# Mutating a minibinder against a YhcG N-terminal domain

The starting design is a 74-residue minibinder that lays two helices against its target, a YhcG N-terminal domain-containing protein from Bacteroidota (the sequence may be just one domain of it). All structures and outcomes here come from computation, and none has been measured.

Target: MKPHQSKYFDLLNSIGQTIETARQHAFKAVNTALVKANWEIGRHIVEFEQDGQERAEYGSALLSMLSTDLKLRYGKGFGRRNVLDMRRFYLAYPIWQTVSAILSWSHFSKSNEIINLYEHFD

Starting binder: SEPMTPQEAQALLHRIQVDQVEGMLDGVEAAIRARGGPTPALRAAHEILSDALPRLRILVAQDKREAARRARRQ

Predicted starting complex, target first:
């Protein structure tokens, strides 16, 4: 190996870091978008139930109907448990800024390879 | 019931996200097959989602280990 091949390996390392940073940014974008979408879906369900349209009549049937229709239209990810959990998530954290804080807190409170990914996007 | 903790919320979200990304990948792959090859946009979506899915699965596995540790301390 030539004595100055360390510059070439430094180049490879720098490019590799750039590629991984870009992949981490893309991952965070996907994660953030899905968190927001799941929160908004929960909000829509709760608001529909609260708008006097009669939550009593649709109760558990509402979530089952939504799951069937959403799976048909959008595929995996809208099983009844997931739809219920989106609703539960919104009920637990009805203010988006609280959800944003949870995401930032998770970045700092876990000792981990992936958590630092989120710091670059918020 | 009591509001979920931040840790419970993250675990719930990671689990949902795995299913959703699998569905999105299925959709992108079906679109590629239907047209006989990818567009640049479909190729980019496939690459991003294919990279995201294993990262989400790692987070789910980490969540399970952390939940098990909390249960043993309680």
């Amino acid at each position: 190996m030539k004595p100055h091949q360390s510059k070439y390996f430094d180049l490879l390392n720098s490019i590799g870091q750039t590629i991984e940073t870009a992949r981490q940014h893309a991952f965070k974008a996907v994660n953030t978008a899905l968190v927001k979408a799941n929160w908004e879906i929960g909000r829509h369900i709760v608001e529909f139930e609260q708008d006097g349209q009669e939550r009593a009549e649709y109760g558990s049937a509402l979530l089952s109907m939504l799951s069937t229709d959403l799976k048909l239209r959008y595929g995996k990810g809208f099983g009844r448990r997931n739809v219920l959990d989106m609703r539960r998530f919104y009920l637990a954290y009805p203010i988006w800024q609280t959800v944003s804080a949870i995401l930032s807190w998770s970045h700092f409170s876990k000792s981990n390879e992936i958590i630092n990914l989120y710091e670059h996007f918020d | 019931s009591e509001p979920m903790t931040p840790q419970e919320a993250q675990a719930l979200l990671h689990r949902i996200q795995v299913d959703q990304v699998e569905g999105m990948l299925d959709g992108v792959e079906a679109a590629i097959r239907a047209r006989g090859g990818p567009t640049p946009a479909l190729r980019a979506a496939h690459e991003i989602l294919s990279d995201a899915l294993p990262r989400l699965r790692i987070l789910v596995a980490q969540d399970k280990r952390e939940a098990a540790r909390r249960a043993r301390r309680q």

The binder's first helix runs across the target's Phe89, Asp85, Asn82 and Asn38 with a mix of nonpolar and polar side chains, while its second helix gathers around target Phe27. Each variant mutates the template, meaning the best binder so far, and is compared with it.

## Variant 1

Q: What happens to predicted affinity when Gln20 to Leu is introduced into the binder?

A: Predicted affinity falls. Gln20, in the first helix, hydrogen-bonds to target Asn38 and rests against target Gly77. Leucine keeps the Gly77 contact and reaches target Phe78, while binder Ala9 picks up target Tyr93. But leucine cannot hydrogen-bond through its side chain, and the added packing apparently does not compensate. The template stays.

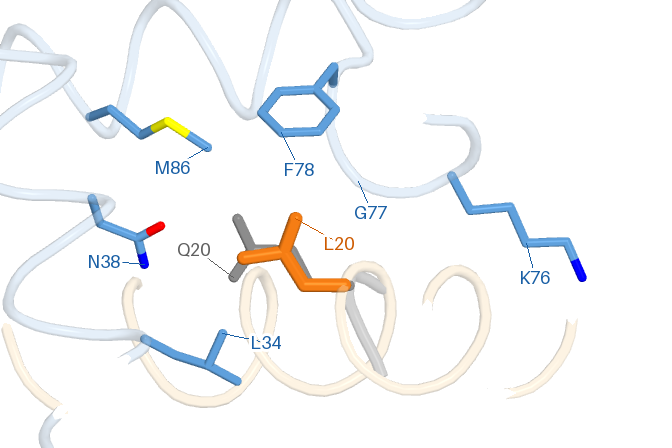
Gln20 to Leu near target Asn38, Gly77 and Phe78, with the old side chain gray, the new one orange and target residues blue. The close-ups each come from a single predicted structure, whose polar contacts are dashed; the discussion ignores those that don't recur across predictions.

## Variant 2

Q: What verdict would you give Glu2 to Ile with Gln7 to Pro for predicted binding?

A: Favourable; predicted binding goes up. Position 2, in the opening loop, has no lasting contact with the target before or after. Gln7 only grazes target Trp105, and proline loses even that, so contacts do not explain the gain. Proline may steady the start of the first helix, but neither mutation can be credited alone. Both enter the template.

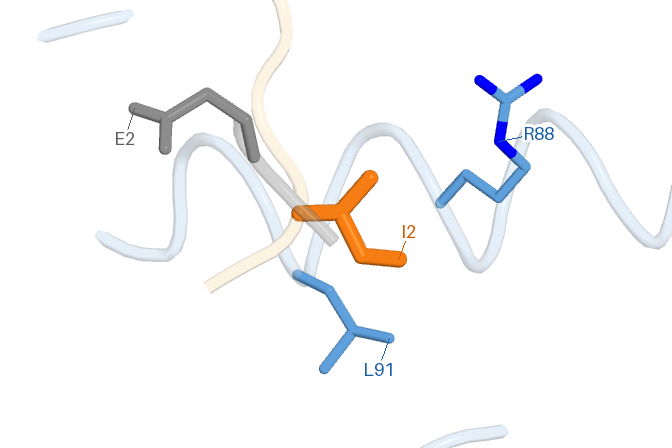
Glu2 to Ile, with target Arg88 and Leu91.

## Variant 3

Q: Could Asp19 to Met with Leu59 to Ala give the binder a tighter predicted hold?

A: No, the predicted hold is far looser, and the binder can no longer be placed reliably. In the template, Asp19 hydrogen-bonds to target Asn82 and Leu59 leans on target Phe27. The pair removes a polar partner from the first helix and nonpolar bulk from the second, and either could be responsible. Neither is kept.

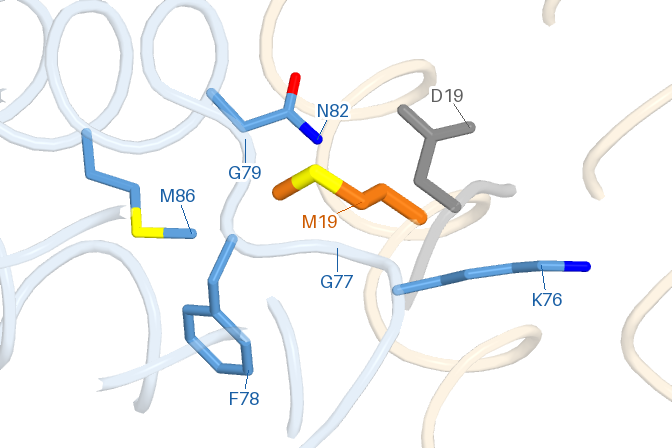
Asp19 to Met laid onto the template's pose, near target Gly77, Phe78 and Asn82.

## Variant 4

Q: Does Gly23 to Gln sacrifice predicted binding strength?

A: Yes, a great deal of predicted strength is sacrificed, and no dependable binding position emerges. Gly23, in the first helix, just brushes Lys76 in a target loop. Glycine has no side chain, so it probably permits a close approach that glutamine obstructs. Glycine stays.

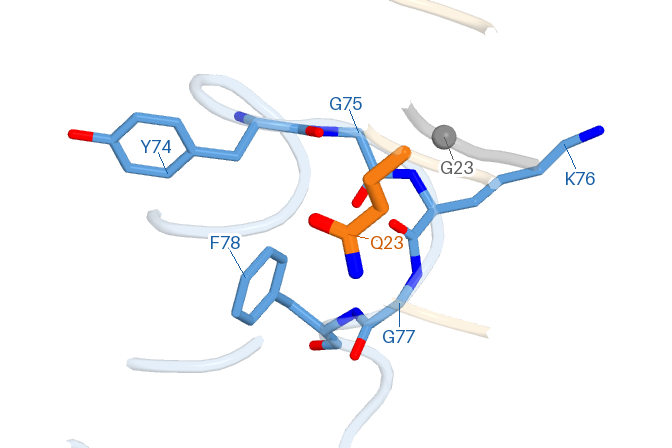
Gly23 to Gln laid onto the template's pose, beside target Gly75, Lys76 and Gly77.

## Variant 5

Q: After Ala52 to Trp, is the binder predicted to attach better than before?

A: No, it is predicted to attach less well. Ala52, in the second helix, sits against target Phe27. Tryptophan instead meets target Val30, Asn31 and Leu34. Binder Arg55 and Leu56 lose Phe27 as well, and binder Gln17 loses Leu34. The large ring seems to pry its neighbours from their partners. Alanine stays.

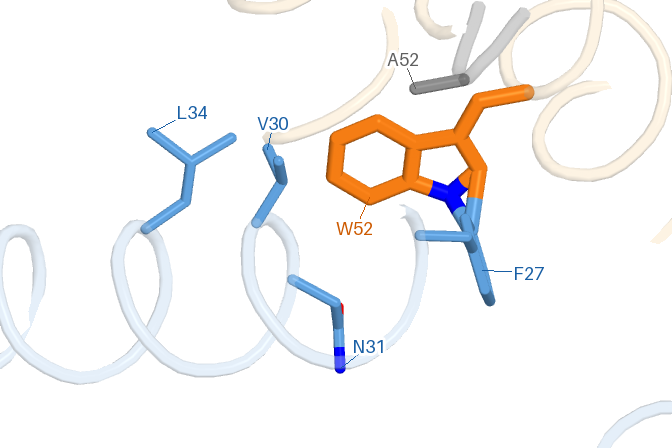
Ala52 to Trp among target Phe27, Val30, Asn31 and Leu34.

## Variant 6

Q: How does predicted affinity respond to Met4 to Arg?

A: It falls. From the opening loop, Met4 nestles against target Arg88, Ala92 and Tyr93 and makes a backbone hydrogen bond to Tyr93. Arginine keeps only a glancing touch on Tyr93, although binder Ile2 and Pro3 gain contacts nearby. A positive charge probably suits this spot poorly, given the nonpolar surface and the target's own Arg88. The template is unchanged.

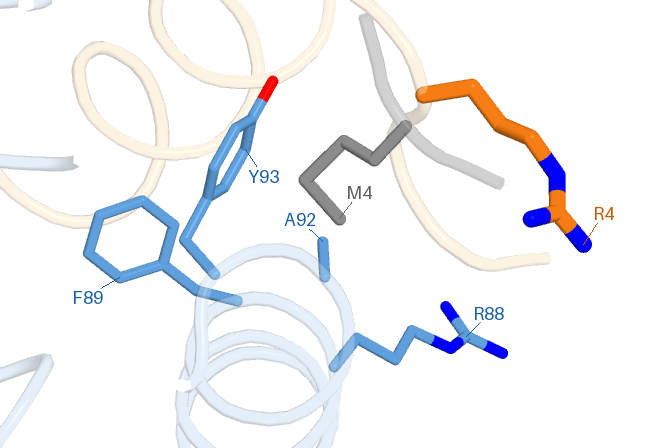
Met4 to Arg beside target Arg88, Phe89, Ala92 and Tyr93.

## Variant 7

Q: What verdict does Gln20 to Val earn for predicted binding?

A: Unfavourable; predicted binding goes down. Valine still touches target Gly77 but gives up the hydrogen bond to target Asn38, and binder Gln10 slips off target Ser106. Two nonpolar replacements of different sizes now share both the missing bond and the decline, suggesting that glutamine's amide matters. Gln20 remains.

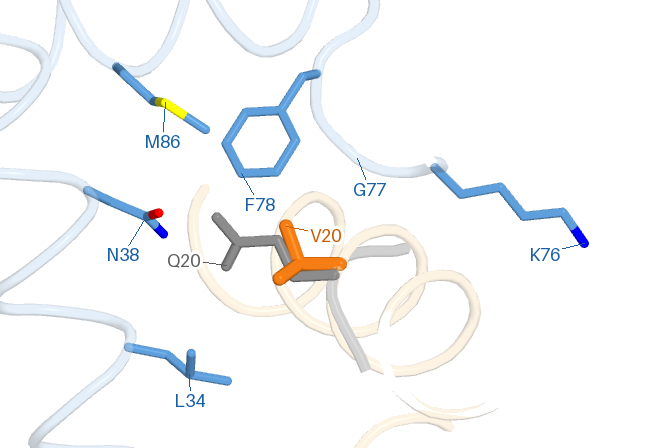
Gln20 to Val near target Asn38, Gly77 and Phe78.

## Variant 8

Q: Could Leu12 to Tyr tighten the predicted hold on the target?

A: No, the predicted hold is much looser. Tyrosine lies against target Asp85 as leucine does, but other parts of the first helix let go: Pro6 leaves target Ile102, Gln10 leaves target Ser106, and Ile16 leaves target Asp85. The longer, rigid side chain likely shifts the helix in its seat. Leucine stays.

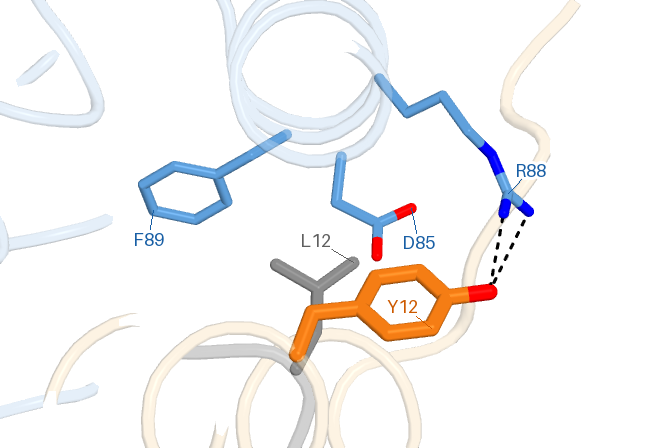
Leu12 to Tyr beside target Asp85, Arg88 and Phe89.

## Variant 9

Q: Does Arg15 to Thr with Ala52 to Leu cost predicted binding strength?

A: Yes, the predicted cost is large. Arg15, in the first helix, forms a salt bridge with target Asp85 and lies against the like-charged target Arg81. Short, neutral threonine holds neither contact. Leu52 keeps target Phe27 and adds Val30, and binder Gln10 gains target Ile102. The lost salt bridge is a plausible cause, but so is extra bulk at position 52. Both mutations are dropped.

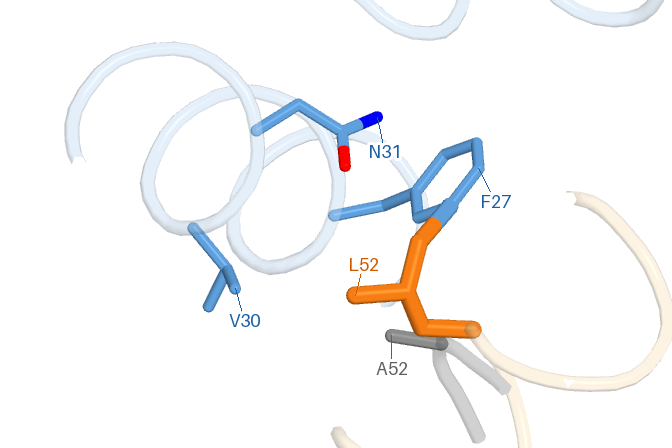
Ala52 to Leu near target Phe27, Val30 and Asn31.

## Variant 10

Q: With Leu56 to Phe and Asp63 to Ala, is the binder predicted to attach better?

A: No, predicted attachment is about as before. Both sites are in the second helix. Leu56 touches target Phe27, and phenylalanine extends that contact to Val30 and Asn31. Binder Gln17 also gains a hydrogen bond to the Asn31 backbone. Alanine, however, removes the salt bridge from Asp63 to target Lys110. A gain and a loss may be cancelling, and the template stays.

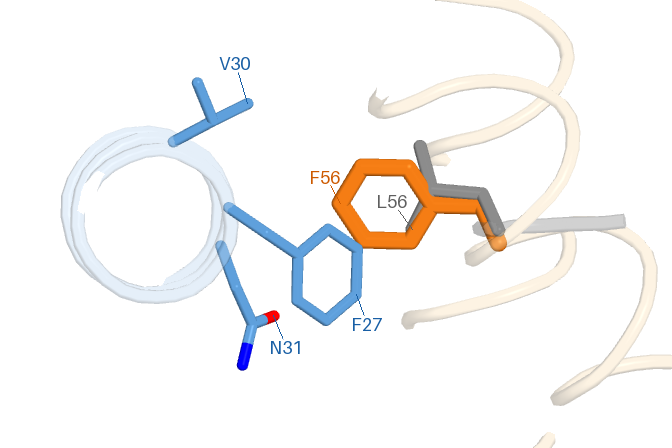
Leu56 to Phe against target Phe27, Val30 and Asn31.

## Variant 11

Q: What happens to predicted affinity with Val21 to Ala?

A: It drops. Val21, in the first helix, only skims target Leu34. Alanine loses that touch, and binder Ile16 loses target Asp85. Such a light contact hardly explains the drop, so valine may also help brace the binder's own fold. It is retained.

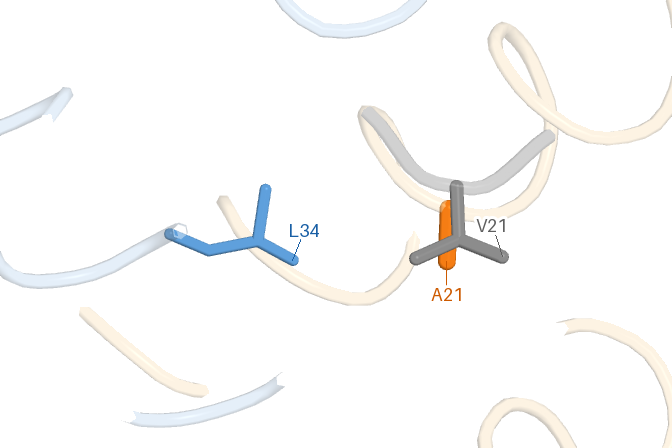
Val21 to Ala near target Leu34.

## Variant 12

Q: What verdict would you give Leu56 to Phe alone for predicted binding?

A: Favourable; predicted binding goes up. The ring again covers target Val30 and Asn31 as well as Phe27. A broad aromatic side chain seems to suit this largely nonpolar face, adding contact without surrendering Phe27. The comparison also suggests that Asp63 to Ala offset this gain in variant 10, probably through the lost salt bridge. Phe56 joins the template.

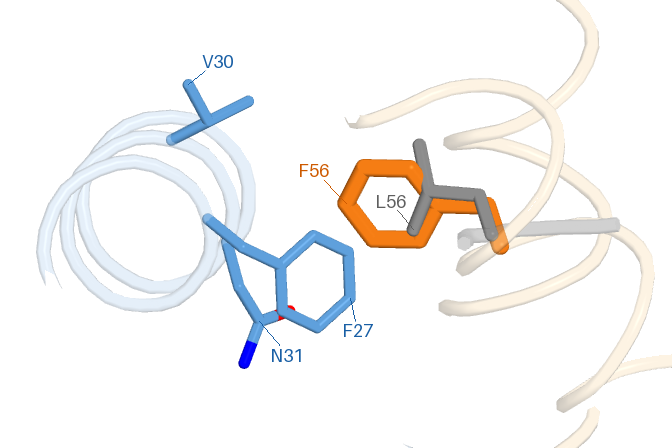
Leu56 to Phe as a single mutation, with target Phe27, Val30 and Asn31.

## Variant 13

Q: Could Asp19 to Tyr with Gln20 to Ser give a tighter predicted hold?

A: No, the predicted hold is far looser, and where the binder sits becomes uncertain. The original residues hydrogen-bond to target Asn82 and Asn38, respectively. Tyrosine is much bulkier than aspartate, and serine may be too short to stand in for glutamine. Their separate effects are unknown, and neither is carried forward.

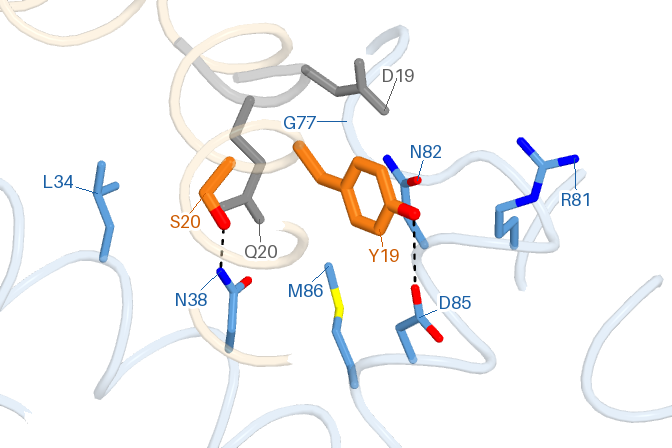
Gln20 to Ser and Asp19 to Tyr laid beside target Asn38, Gly77 and Asn82.

## Variant 14

Q: Does Thr5 to Ser with Thr39 to Ser sacrifice predicted strength?

A: No, predicted strength is about the same. Both sites lie in binder loops. Position 5 grazes target Tyr93 with either side chain, and position 39 makes no regular target contact with either. Serine keeps threonine's hydroxyl, so little changes chemically. The template stands.

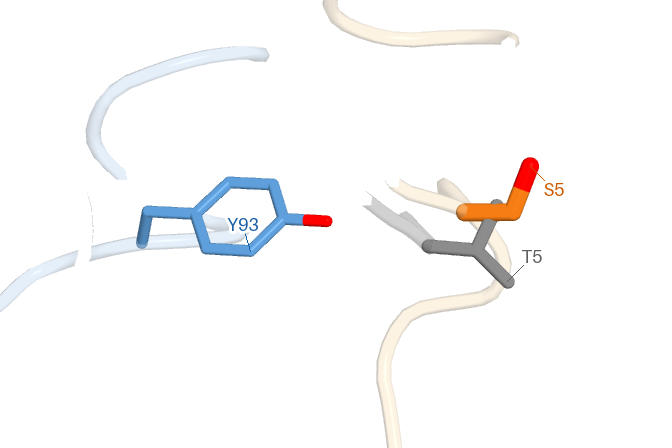
Thr5 to Ser near target Tyr93.

## Variant 15

Q: After Glu29 to Arg, is the binder expected to attach better?

A: No, it is expected to attach about as before. Neither side chain at this first-helix position engages the target, which probably explains why reversing the charge matters so little. Glu29 stays.

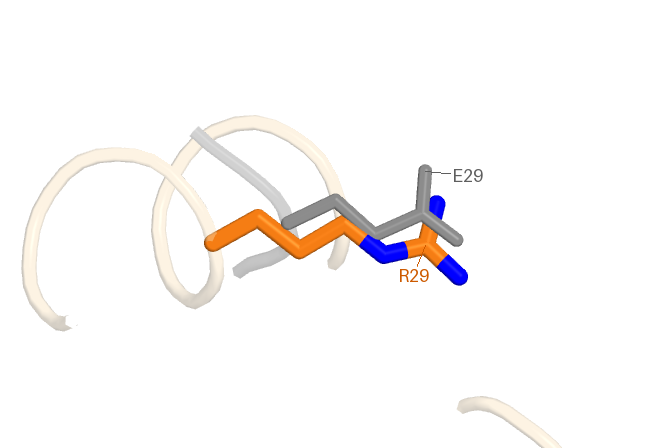
Glu29 to Arg, with no target residue close enough to be drawn.

## Variant 16

Q: What happens to predicted affinity when Thr5 to Ser and Gln17 to Ala are introduced?

A: Predicted affinity holds steady. Ser5 grazes target Tyr93, as threonine does. Gln17, in the first helix, hydrogen-bonds to target Asn31 and rests on target Leu34. Alanine loses the bond and only skims Leu34, but binder Phe56 now reaches Leu34, perhaps compensating. The bond appears dispensable in this setting. Neither mutation is adopted.

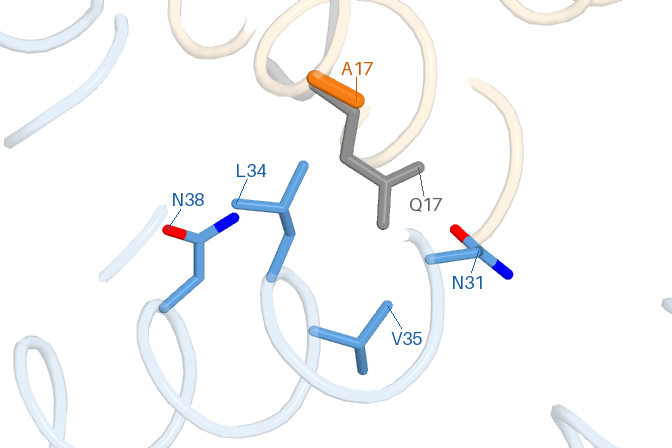
Gln17 to Ala near target Asn31, Leu34, Val35 and Asn38.

## The final design

The best design is variant 12, carrying Glu2 to Ile, Gln7 to Pro and Leu56 to Phe. It is predicted to bind far better than the starting design, with a confidently modelled interface.

Final binder: SIPMTPPEAQALLHRIQVDQVEGMLDGVEAAIRARGGPTPALRAAHEILSDALPRFRILVAQDKREAARRARRQ

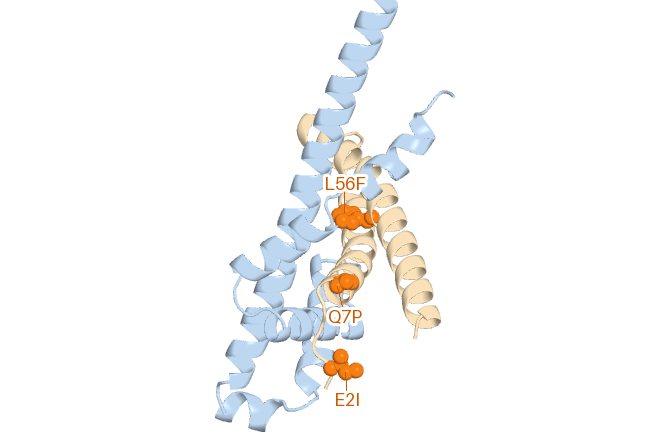
The final complex, with the target pale blue, the binder pale orange and the side chains that differ from the start as orange spheres.

## What this target wants

The predictions favour nonpolar cover at two sites. Around target Phe27, the binder does best with aromatic Phe56 and small Ala52, accompanied by Arg55 and Leu59. Near target Phe89, Ala92 and Tyr93, they favour flexible, uncharged Met4, with binder Ala9 and Leu13 also covering Phe89. Ile2 and Pro7 help as a pair, for reasons the contacts leave open.

Among polar contacts, the clearest preference is for binder Gln20 and its hydrogen bond to target Asn38. Binder Asp19 with target Asn82, Arg15 with target Asp85, and Asp63 with target Lys110 also look worth keeping, though each is mutated only alongside another residue. Binder positions 5, 17, 29 and 39 seem to tolerate the substitutions tried.

The predictions argue against a positive charge at binder position 4, a nonpolar side chain at 20, and trimming Val21. They also disfavour added bulk where the fit seems close, so the binder should keep leucine at 12, glycine at 23 and alanine at 52.